# Minibinder design against the pilus assembly protein CpaE

The target was CpaE, a pilus assembly protein from Actinomycetota; the sequence used may represent just one of its domains.

Target sequence: MLSTDLARRLLAAGLNWSPMPGDRFVVDRPGLAEEVFYLADMTVEVHEFVGGSVIGFNGVAEWALDSVALEETVWLPREDQLRAVLGHDFVGLGRTEEGYAVVALVGGTPTTLVHRDAEEAYGLAVLEVLRSRI

Starting binder, 63 residues: QISLFQAVLSKKGDPAENIRQFFLLLPLFIEKMREKGLSEEEIREKAEETTREFFEVLKKLFQ

Structure prediction before any mutation:
């Protein structure tokens, strides 16, 4: 799994998160930063009652003070999501004796990032690409 | 924003994991209520209501 340290570096380099059901994240608060959360697949519904409207998830009322702000979170993208961020800058993936090698165009130059964990190797590639855009 | 329920009610976990994560996050929301100036009585009432609603949603998810 992508390390939380690399995920924080990706955020600092400008990686944007558009939350989707099943996405992984941590809450960047003391005592919570070691816990991985998964975004639930919930639909916001407006329910009409006599005298008013109530917003709920799957028929249960929600109150507005129980939310985590996106700036308090760190997205932990999956391998396929990292590859999608690379987009046309993705060149290839290879196996070596040292681990997985992700090749990406960093400022137009083929660059190889190697790690024993493929997801981490993709993360390192995205990091270099994002930093090349600054 | 990610609601408390969106953060803890993923079908990826079993109910025990969802309950554990709910109670890990609940102190954060208590702190946020306090920062917004709610009284300790109001905070207790809202936390009790939120906990009740959490278990109602949890039952629906795992029936």
């Amino acid at each position: 799994m992508l390390s939380t340290d690399l995920a924080r570096r990706l955020l600092a380099a400008g990686l944007n998160w558009s939350p989707m059901p099943g996405d992984r994240f941590v809450v960047d608060r003391p005592g919570l930063a070691e816990e991985v959360f998964y975004l639930a697949d919930m639909t916001v519904e407006v329910h009409e009652f006599v005298g008013g409207s109530v917003i709920g998830f799957n028929g249960v009322a929600e109150w507005a003070l129980d939310s985590v702000a996106l700036e308090e979170t760190v997205w932990l993208p999956r391998e396929d999501q990292l590859r999608a961020v690379l987009g046309h800058d993705f060149v290839g993936l290879g196996r070596t004796e040292e681990g997985y090698a992700v090749v990406a165009l960093v400022g137009g130059t083929p660059t190889t990032l190697v790690h024993r964990d493929a997801e981490e190797a993709y993360g390192l590639a995205v990091l270099e690409v994002l930093r090349s855009r600054i | 924003q990610i609601s408390l329920f969106q953060a803890v009610l993923s079908k990826k976990g079993d109910p025990a994991e969802n309950i554990r994560q709910f109670f890990l996050l609940l102190p954060l929301f208590i702190e946020k209520m306090r920062e917004k100036g709610l009284s300790e009585e109001e905070i207790r009432e809202k936390a009790e209501e939120t906990t009740r609603e959490f278990f109602e949603v949890l039952k629906k998810l795992f029936q």

The site combined hydrophobic target strand residues, including F25, F37, Y38 and L39, with a loop from D66 to A69. Around them lay the target's charged R29, E35, E62 and E72. All structures were computer models, and all effects on binding were predicted from them rather than measured.

Each mutant was compared with the current lead, initially the starting binder. Substitutions always refer to the binder.

## The first two helices and the target's D66 loop

Q21S+F29L+K32W was predicted to destabilize the complex severely, and no reliable pose emerged. Binder Q21 had hydrogen-bonded to target E35 and the V36 backbone, and F29 had covered target D66, S67 and V68. Binder K32 had formed a salt bridge with target E72 and a hydrogen bond to the S67 backbone. Serine is shorter and tryptophan uncharged, so lost polar contacts were a plausible cause, though no substitution was isolated.

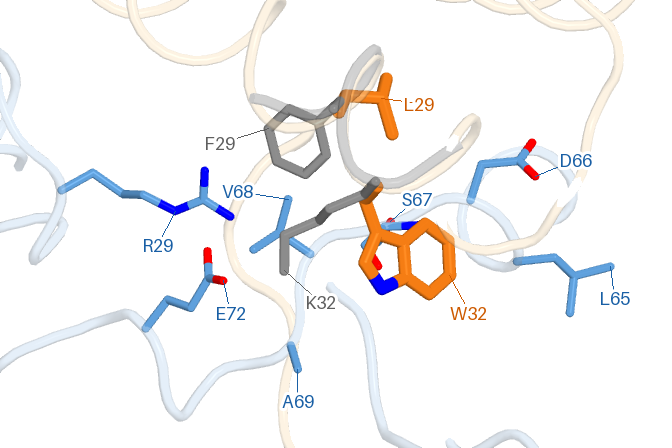
K32W and F29L near target D66, S67, V68 and E72, with old side chains gray, new ones orange and target residues blue. Only one of the repeated predictions is pictured each time, with dashes for its possible hydrogen bonds; only those that persist from model to model count as bonds in the text.

Predicted affinity was lower for Q6S, which could not be placed with confidence. Binder Q6, in the first helix, had made a backbone-to-backbone hydrogen bond with target A40. Serine could make the same bond, so the contacts did not explain the loss.

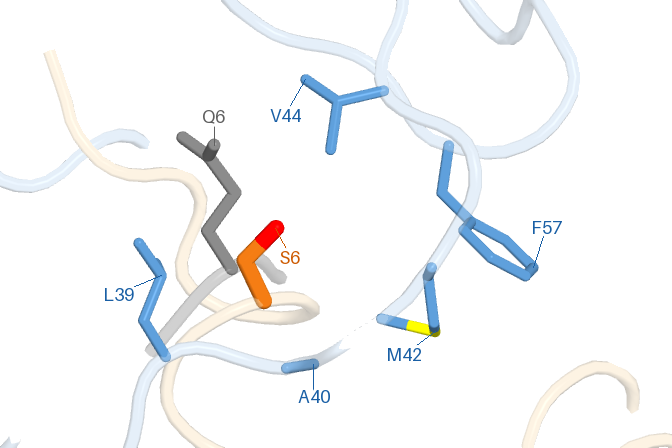
Q6S beside target L39, A40 and M42.

With L4F+L25F+E31D, predicted affinity fell steeply and the binding mode became uncertain. Binder L4 had lain against target D66, sharing a backbone hydrogen bond, while L25 met target L32 and F37, and E31 paired with target R29. Two aromatic rings may have crowded the interface, or the shorter aspartate may have strained the salt bridge.

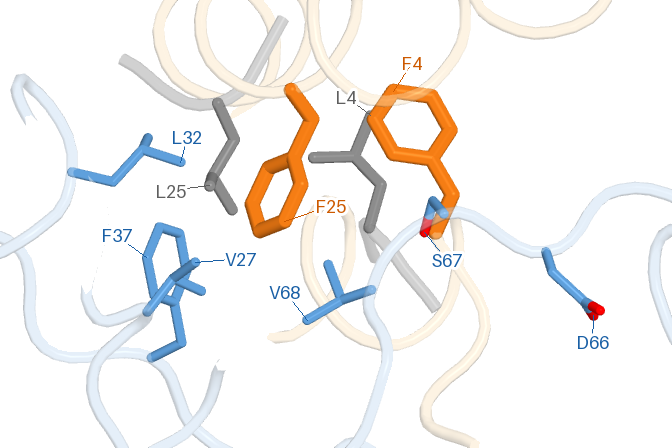
L25F and L4F with target L32, F37, D66 and S67.

L4I+F29M+E53T was predicted to stabilize the complex and became the current lead. In the binder's third helix, T53 packed against target F57, where glutamate had made no lasting contact. However, binder I4 lost the backbone bond to target D66 and only grazed S67, while M29 kept just S67 of phenylalanine's three partners. Threonine may have suited an aromatic neighbor better than a charged group did, but the credit could not be divided.

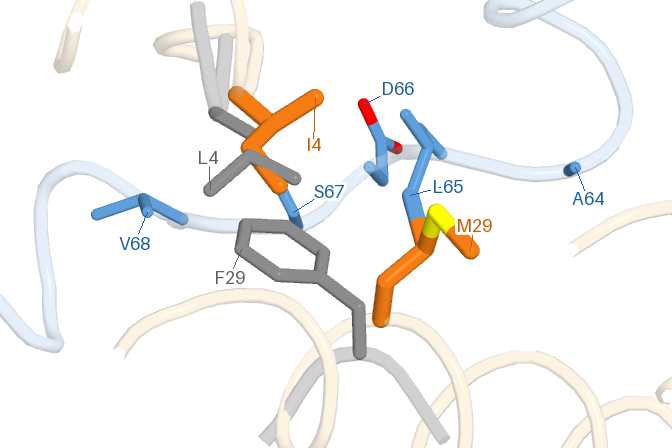
F29M and L4I along target D66, S67 and V68.

## The binder's N-terminus and the hydrophobic patches

I2Q+S10N+K46M gave much lower predicted affinity and no dependable pose. Binder I2 had nestled among target W17, F25, L39, V68 and L70, a nonpolar cluster that probably suited glutamine's amide poorly. Binder S10 had also touched target Y38 and A40, and K46 had touched target W63, so other causes remained possible.

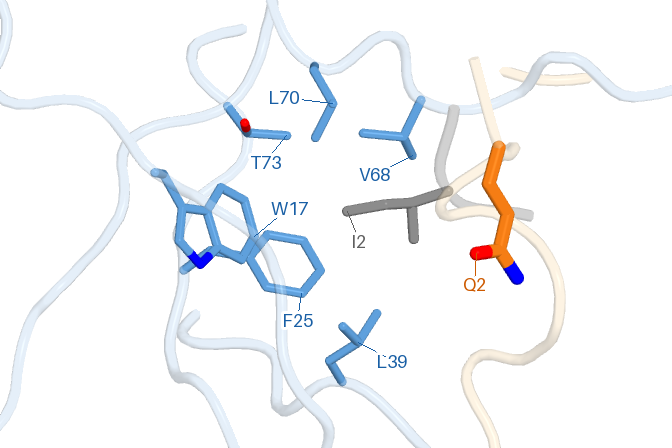
I2Q, overlaid on the earlier design's pose, among target W17, F25, L39 and L70.

The mutant F5Y+L25V+K60E was predicted to be strongly destabilizing, and its placement was unresolved. Binder F5 had contacted target F57, and K60 had contacted target F49. The smaller valine may have failed to reach target L32 and F37 as L25 had, although the added hydroxyl and reversed charge complicated that reading.

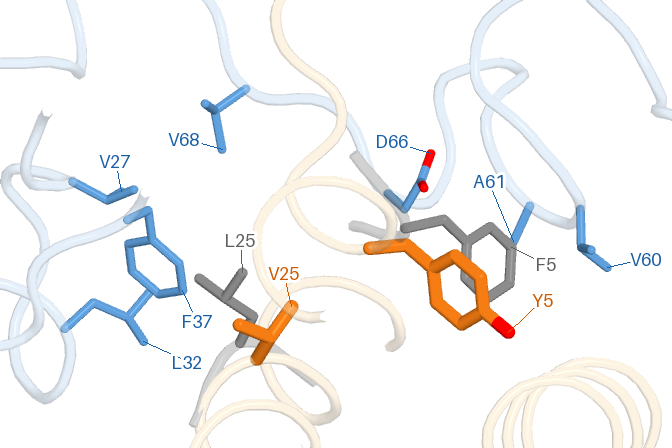
F5Y and L25V near target L32, F37 and D66.

Q1K left predicted affinity about the same and was not kept. The binder's first residue traded target D66 and A69 for S67, and the new positive charge formed no salt bridge. Binder I4 recovered the backbone bond to target D66, while I2 lost contact with target V68, so small changes may have offset one another.

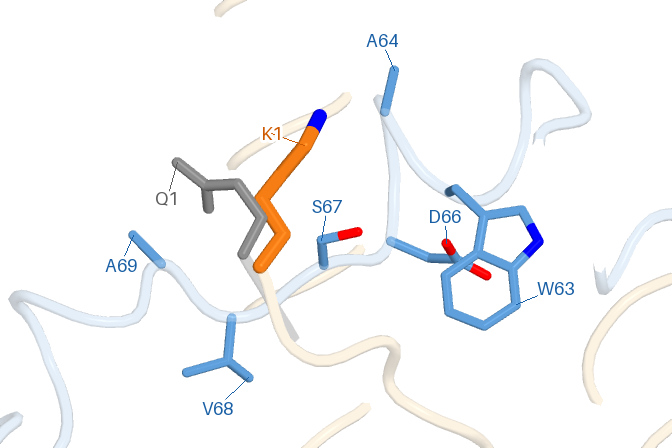
Q1K beside target D66, S67 and A69.

L25I, in the second helix, was predicted to destabilize the complex greatly. Isoleucine kept target F37 but exchanged L32 for V68, and binder S10 lost contact with target Y38. Leucine and isoleucine are isomers, so shape was the likely issue: branching next to the backbone redirects the side chain and is less comfortable in a helix.

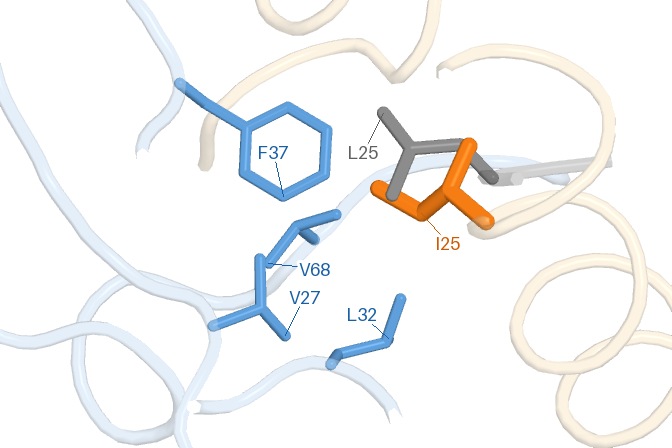
L25I among target V27, L32, F37 and V68.

Predicted affinity was also far lower with L25H, for which no convincing pose was found. A flat, polar ring replaced the leucine that had rested on target L32 and F37. Together, the two single substitutions suggested that this patch favored both leucine's shape and its nonpolar character.

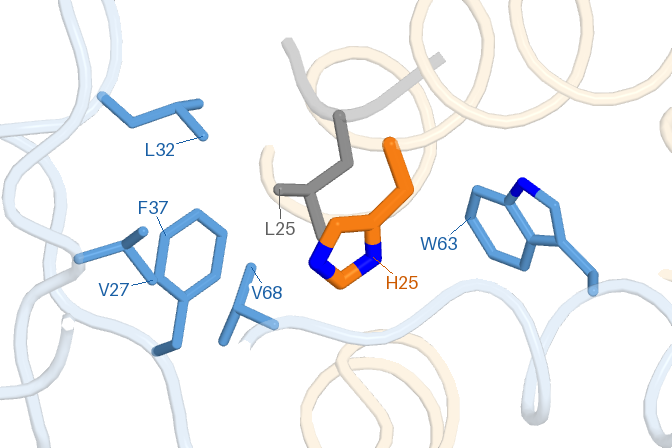
L25H near target L32, F37 and V68.

## Target Y38 and the binder's opening residues

G13V raised predicted affinity and was carried forward as the current lead. Glycine, in the loop between the binder's first two helices, had made no persistent contact, whereas valine packed against target Y38. The added nonpolar contact probably explained the gain, which came even though binder I2 lost target V68 and binder T53 lost target F57.

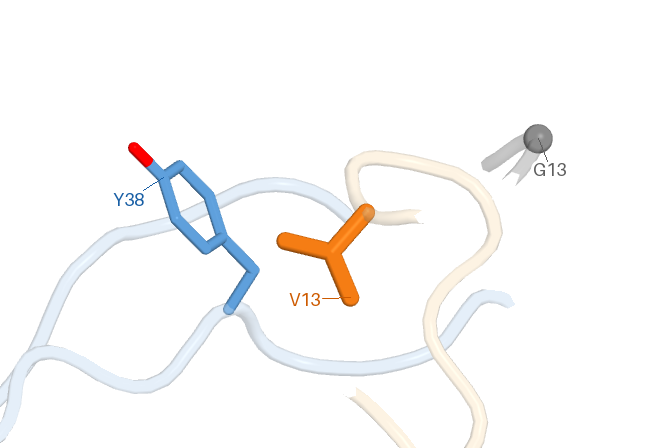
G13V beside target Y38, with the previous binder overlaid on the new pose.

For I2E+S3M+S10V, the prediction was a much less stable complex with no trustworthy pose. Binder S3 had lacked a regular partner, and S10 had touched target Y38. The likeliest problem was the charge replacing binder I2 among target W17, F25, L39 and L70, since burying a carboxylate is costly, but it was not tested alone.

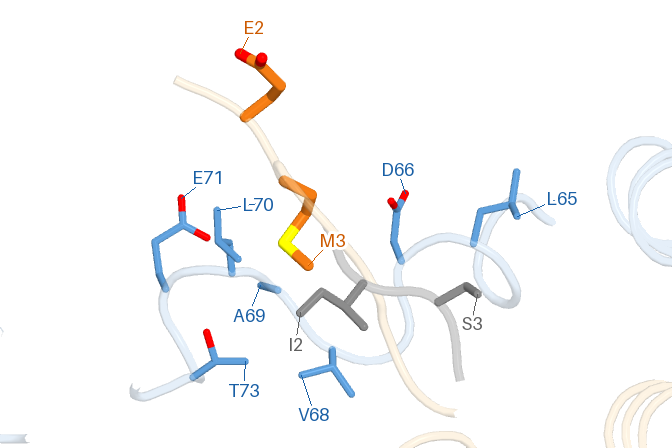
I2E and S3M, overlaid on the earlier design's pose, near target V68, A69 and L70.

I2L+Q21Y+T53K sharply lowered predicted affinity and likewise left the pose undetermined. Leucine kept binder position 2 hydrophobic but changed its shape. Tyrosine removed the binder Q21 amide that had bonded to target E35 and V36, and lysine put a charge where binder T53 had met target F49. Any of these could have mattered, and polarity alone could not account for all three mutants involving position 2.

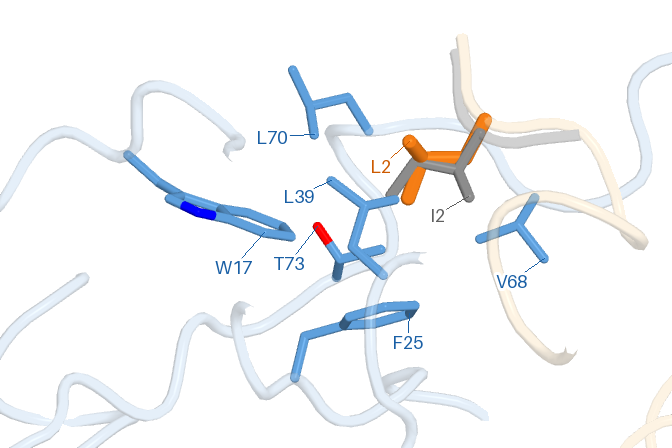
I2L among target W17, F25, L39 and L70.

Q1H made no appreciable difference to predicted affinity and was set aside. Glutamine had only brushed target V68 and L70, while histidine lay against S67 and A69. Binder L28 also gained target R29, and binder M33 gained target L65, showing that extra contacts need not improve a prediction.

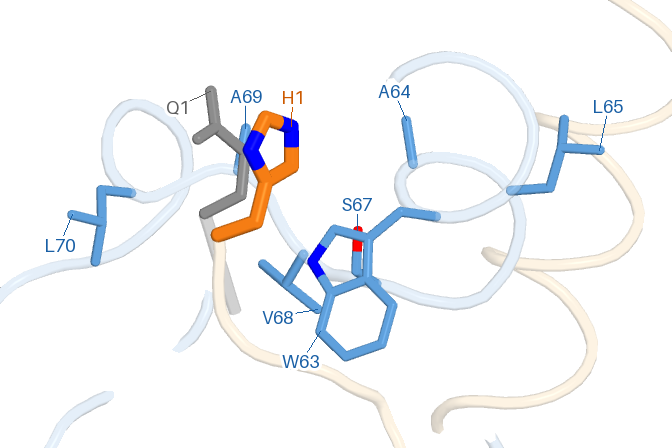
Q1H beside target S67, V68, A69 and L70.

## The third helix and the target's acidic edge

Predicted stability was essentially unchanged by Q1F+K46R+E56K, so the current lead stayed. Binder F1 rested on target A69. In the third helix, R46 and K56 had no consistent partners, whereas their predecessors had touched target F57 and F49, respectively. Those contacts may have been minor, or offset by new ones such as binder F5 against target F57.

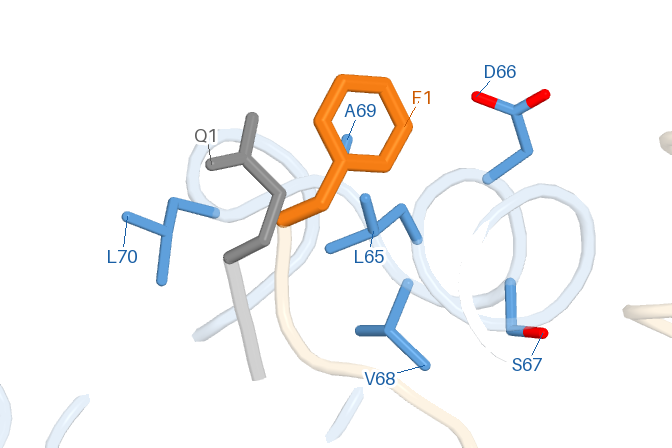
Q1F near target S67, V68 and A69.

Q1H+F5Y+E49R was predicted to stabilize the complex and took over as the current lead. Binder H1 touched target W63, S67 and A69. Binder Y5 hydrogen-bonded to target D66, where phenylalanine had packed against V50, and binder R49 formed a salt bridge with target E62, where glutamate had touched F57.

Because Q1H alone had been neutral, the two new partners for acidic residues were the likelier source of the gain, though neither was isolated. The result also suggested that F5Y had not been the main liability in F5Y+L25V+K60E.

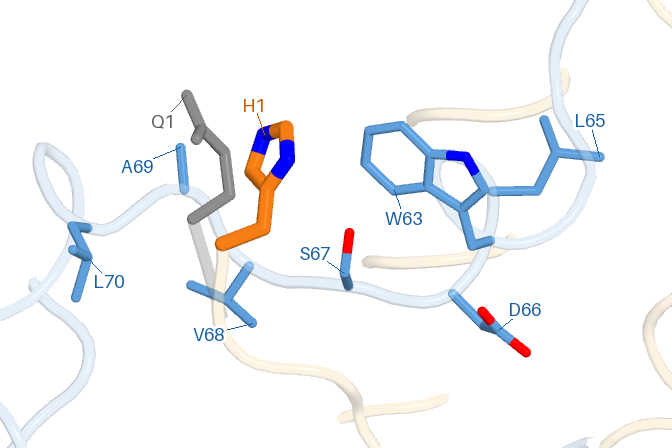
Q1H near target W63, S67 and A69.

## The helix faces around target F37 and S67

V13M+L25M+K32P produced a large drop in predicted affinity. The methionines retained their predecessors' partners: target Y38 for binder position 13, and target L32 and F37 for position 25. Binder P32, however, lost lysine's bonds to target S67 and E72 and merely skimmed L65. The pose shifted, and binder Y5 lost its bond to target D66. Proline disrupts helical hydrogen bonding, making it the main suspect without clearing the methionines.

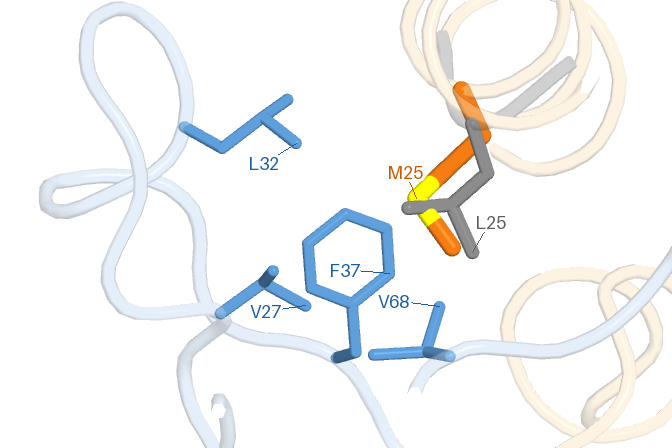
L25M among target V27, L32, F37 and V68.

A7L was predicted to be heavily destabilizing. Alanine in the first helix had lightly touched target F25, F37 and Y38, while leucine packed against F25 and V68. Binder Y5 lost its hydrogen bond to target D66, binder Q21 lost its bond to target E35, and binder V8 left target F37. The larger side chain probably pushed neighboring contacts out of alignment.

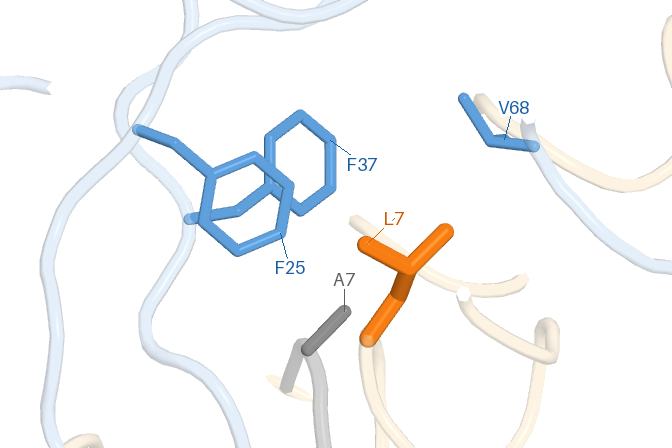
A7L among target F25, F37 and V68.

With H1D+L9D+M29L, predicted affinity was far lower and no credible pose was obtained. Binder H1 had contacted target W63, S67 and A69, L9 had sat loosely by target A40 and V44, and M29 had met target D66 and S67. Two added negative charges may have been unwelcome at a site with several acidic residues, though leucine's contribution was unknown.

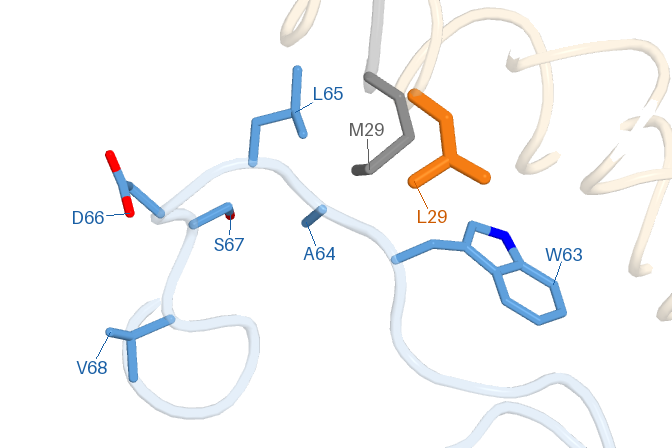
M29L beside target L65, D66 and S67.

## What the target wants from a binder

The best design carried Q1H+L4I+F5Y+G13V+F29M+E49R+E53T. Its predicted affinity was far higher than that of the starting binder, and its interface was modelled with confidence.

Final sequence: HISIYQAVLSKKVDPAENIRQFFLLLPLMIEKMREKGLSEEEIREKAERTTRTFFEVLKKLFQ

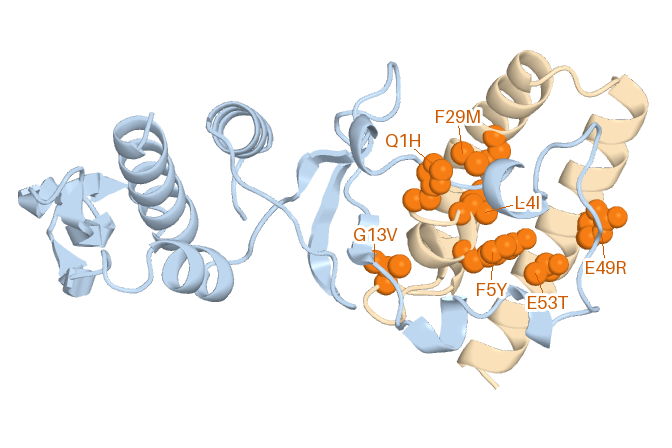
The whole final complex, with the target pale blue, the binder pale orange and side chains that differ from the start as orange spheres.

The predictions favored closely fitted nonpolar side chains on the binder: leucine at 25 against target L32 and F37, a small alanine at 7, and valine at 13 against target Y38. Single substitutions supported each of these, as well as keeping glutamine at 6. Isoleucine at 2, among target W17, F25, L39 and L70, also appeared important, although it was only changed in combinations.

The favored design also supplied hydrogen-bond donors and positive charges to the target's acidic residues. Binder R20 and Q21 engaged target E35, binder K32 engaged target E72, binder K46 and R49 paired with target E62, and binder Y5, K46 and T50 bonded to target D66. Binder E31 complemented target R29, and binder position 1 tolerated glutamine, lysine, histidine or phenylalanine.

The predictions argued most clearly against extra bulk at binder position 7 and against replacing L25, even with its isomer. Less directly, they discouraged changing I2 or Q21, placing proline or tryptophan at 32, and adding acidic residues near the N-terminus.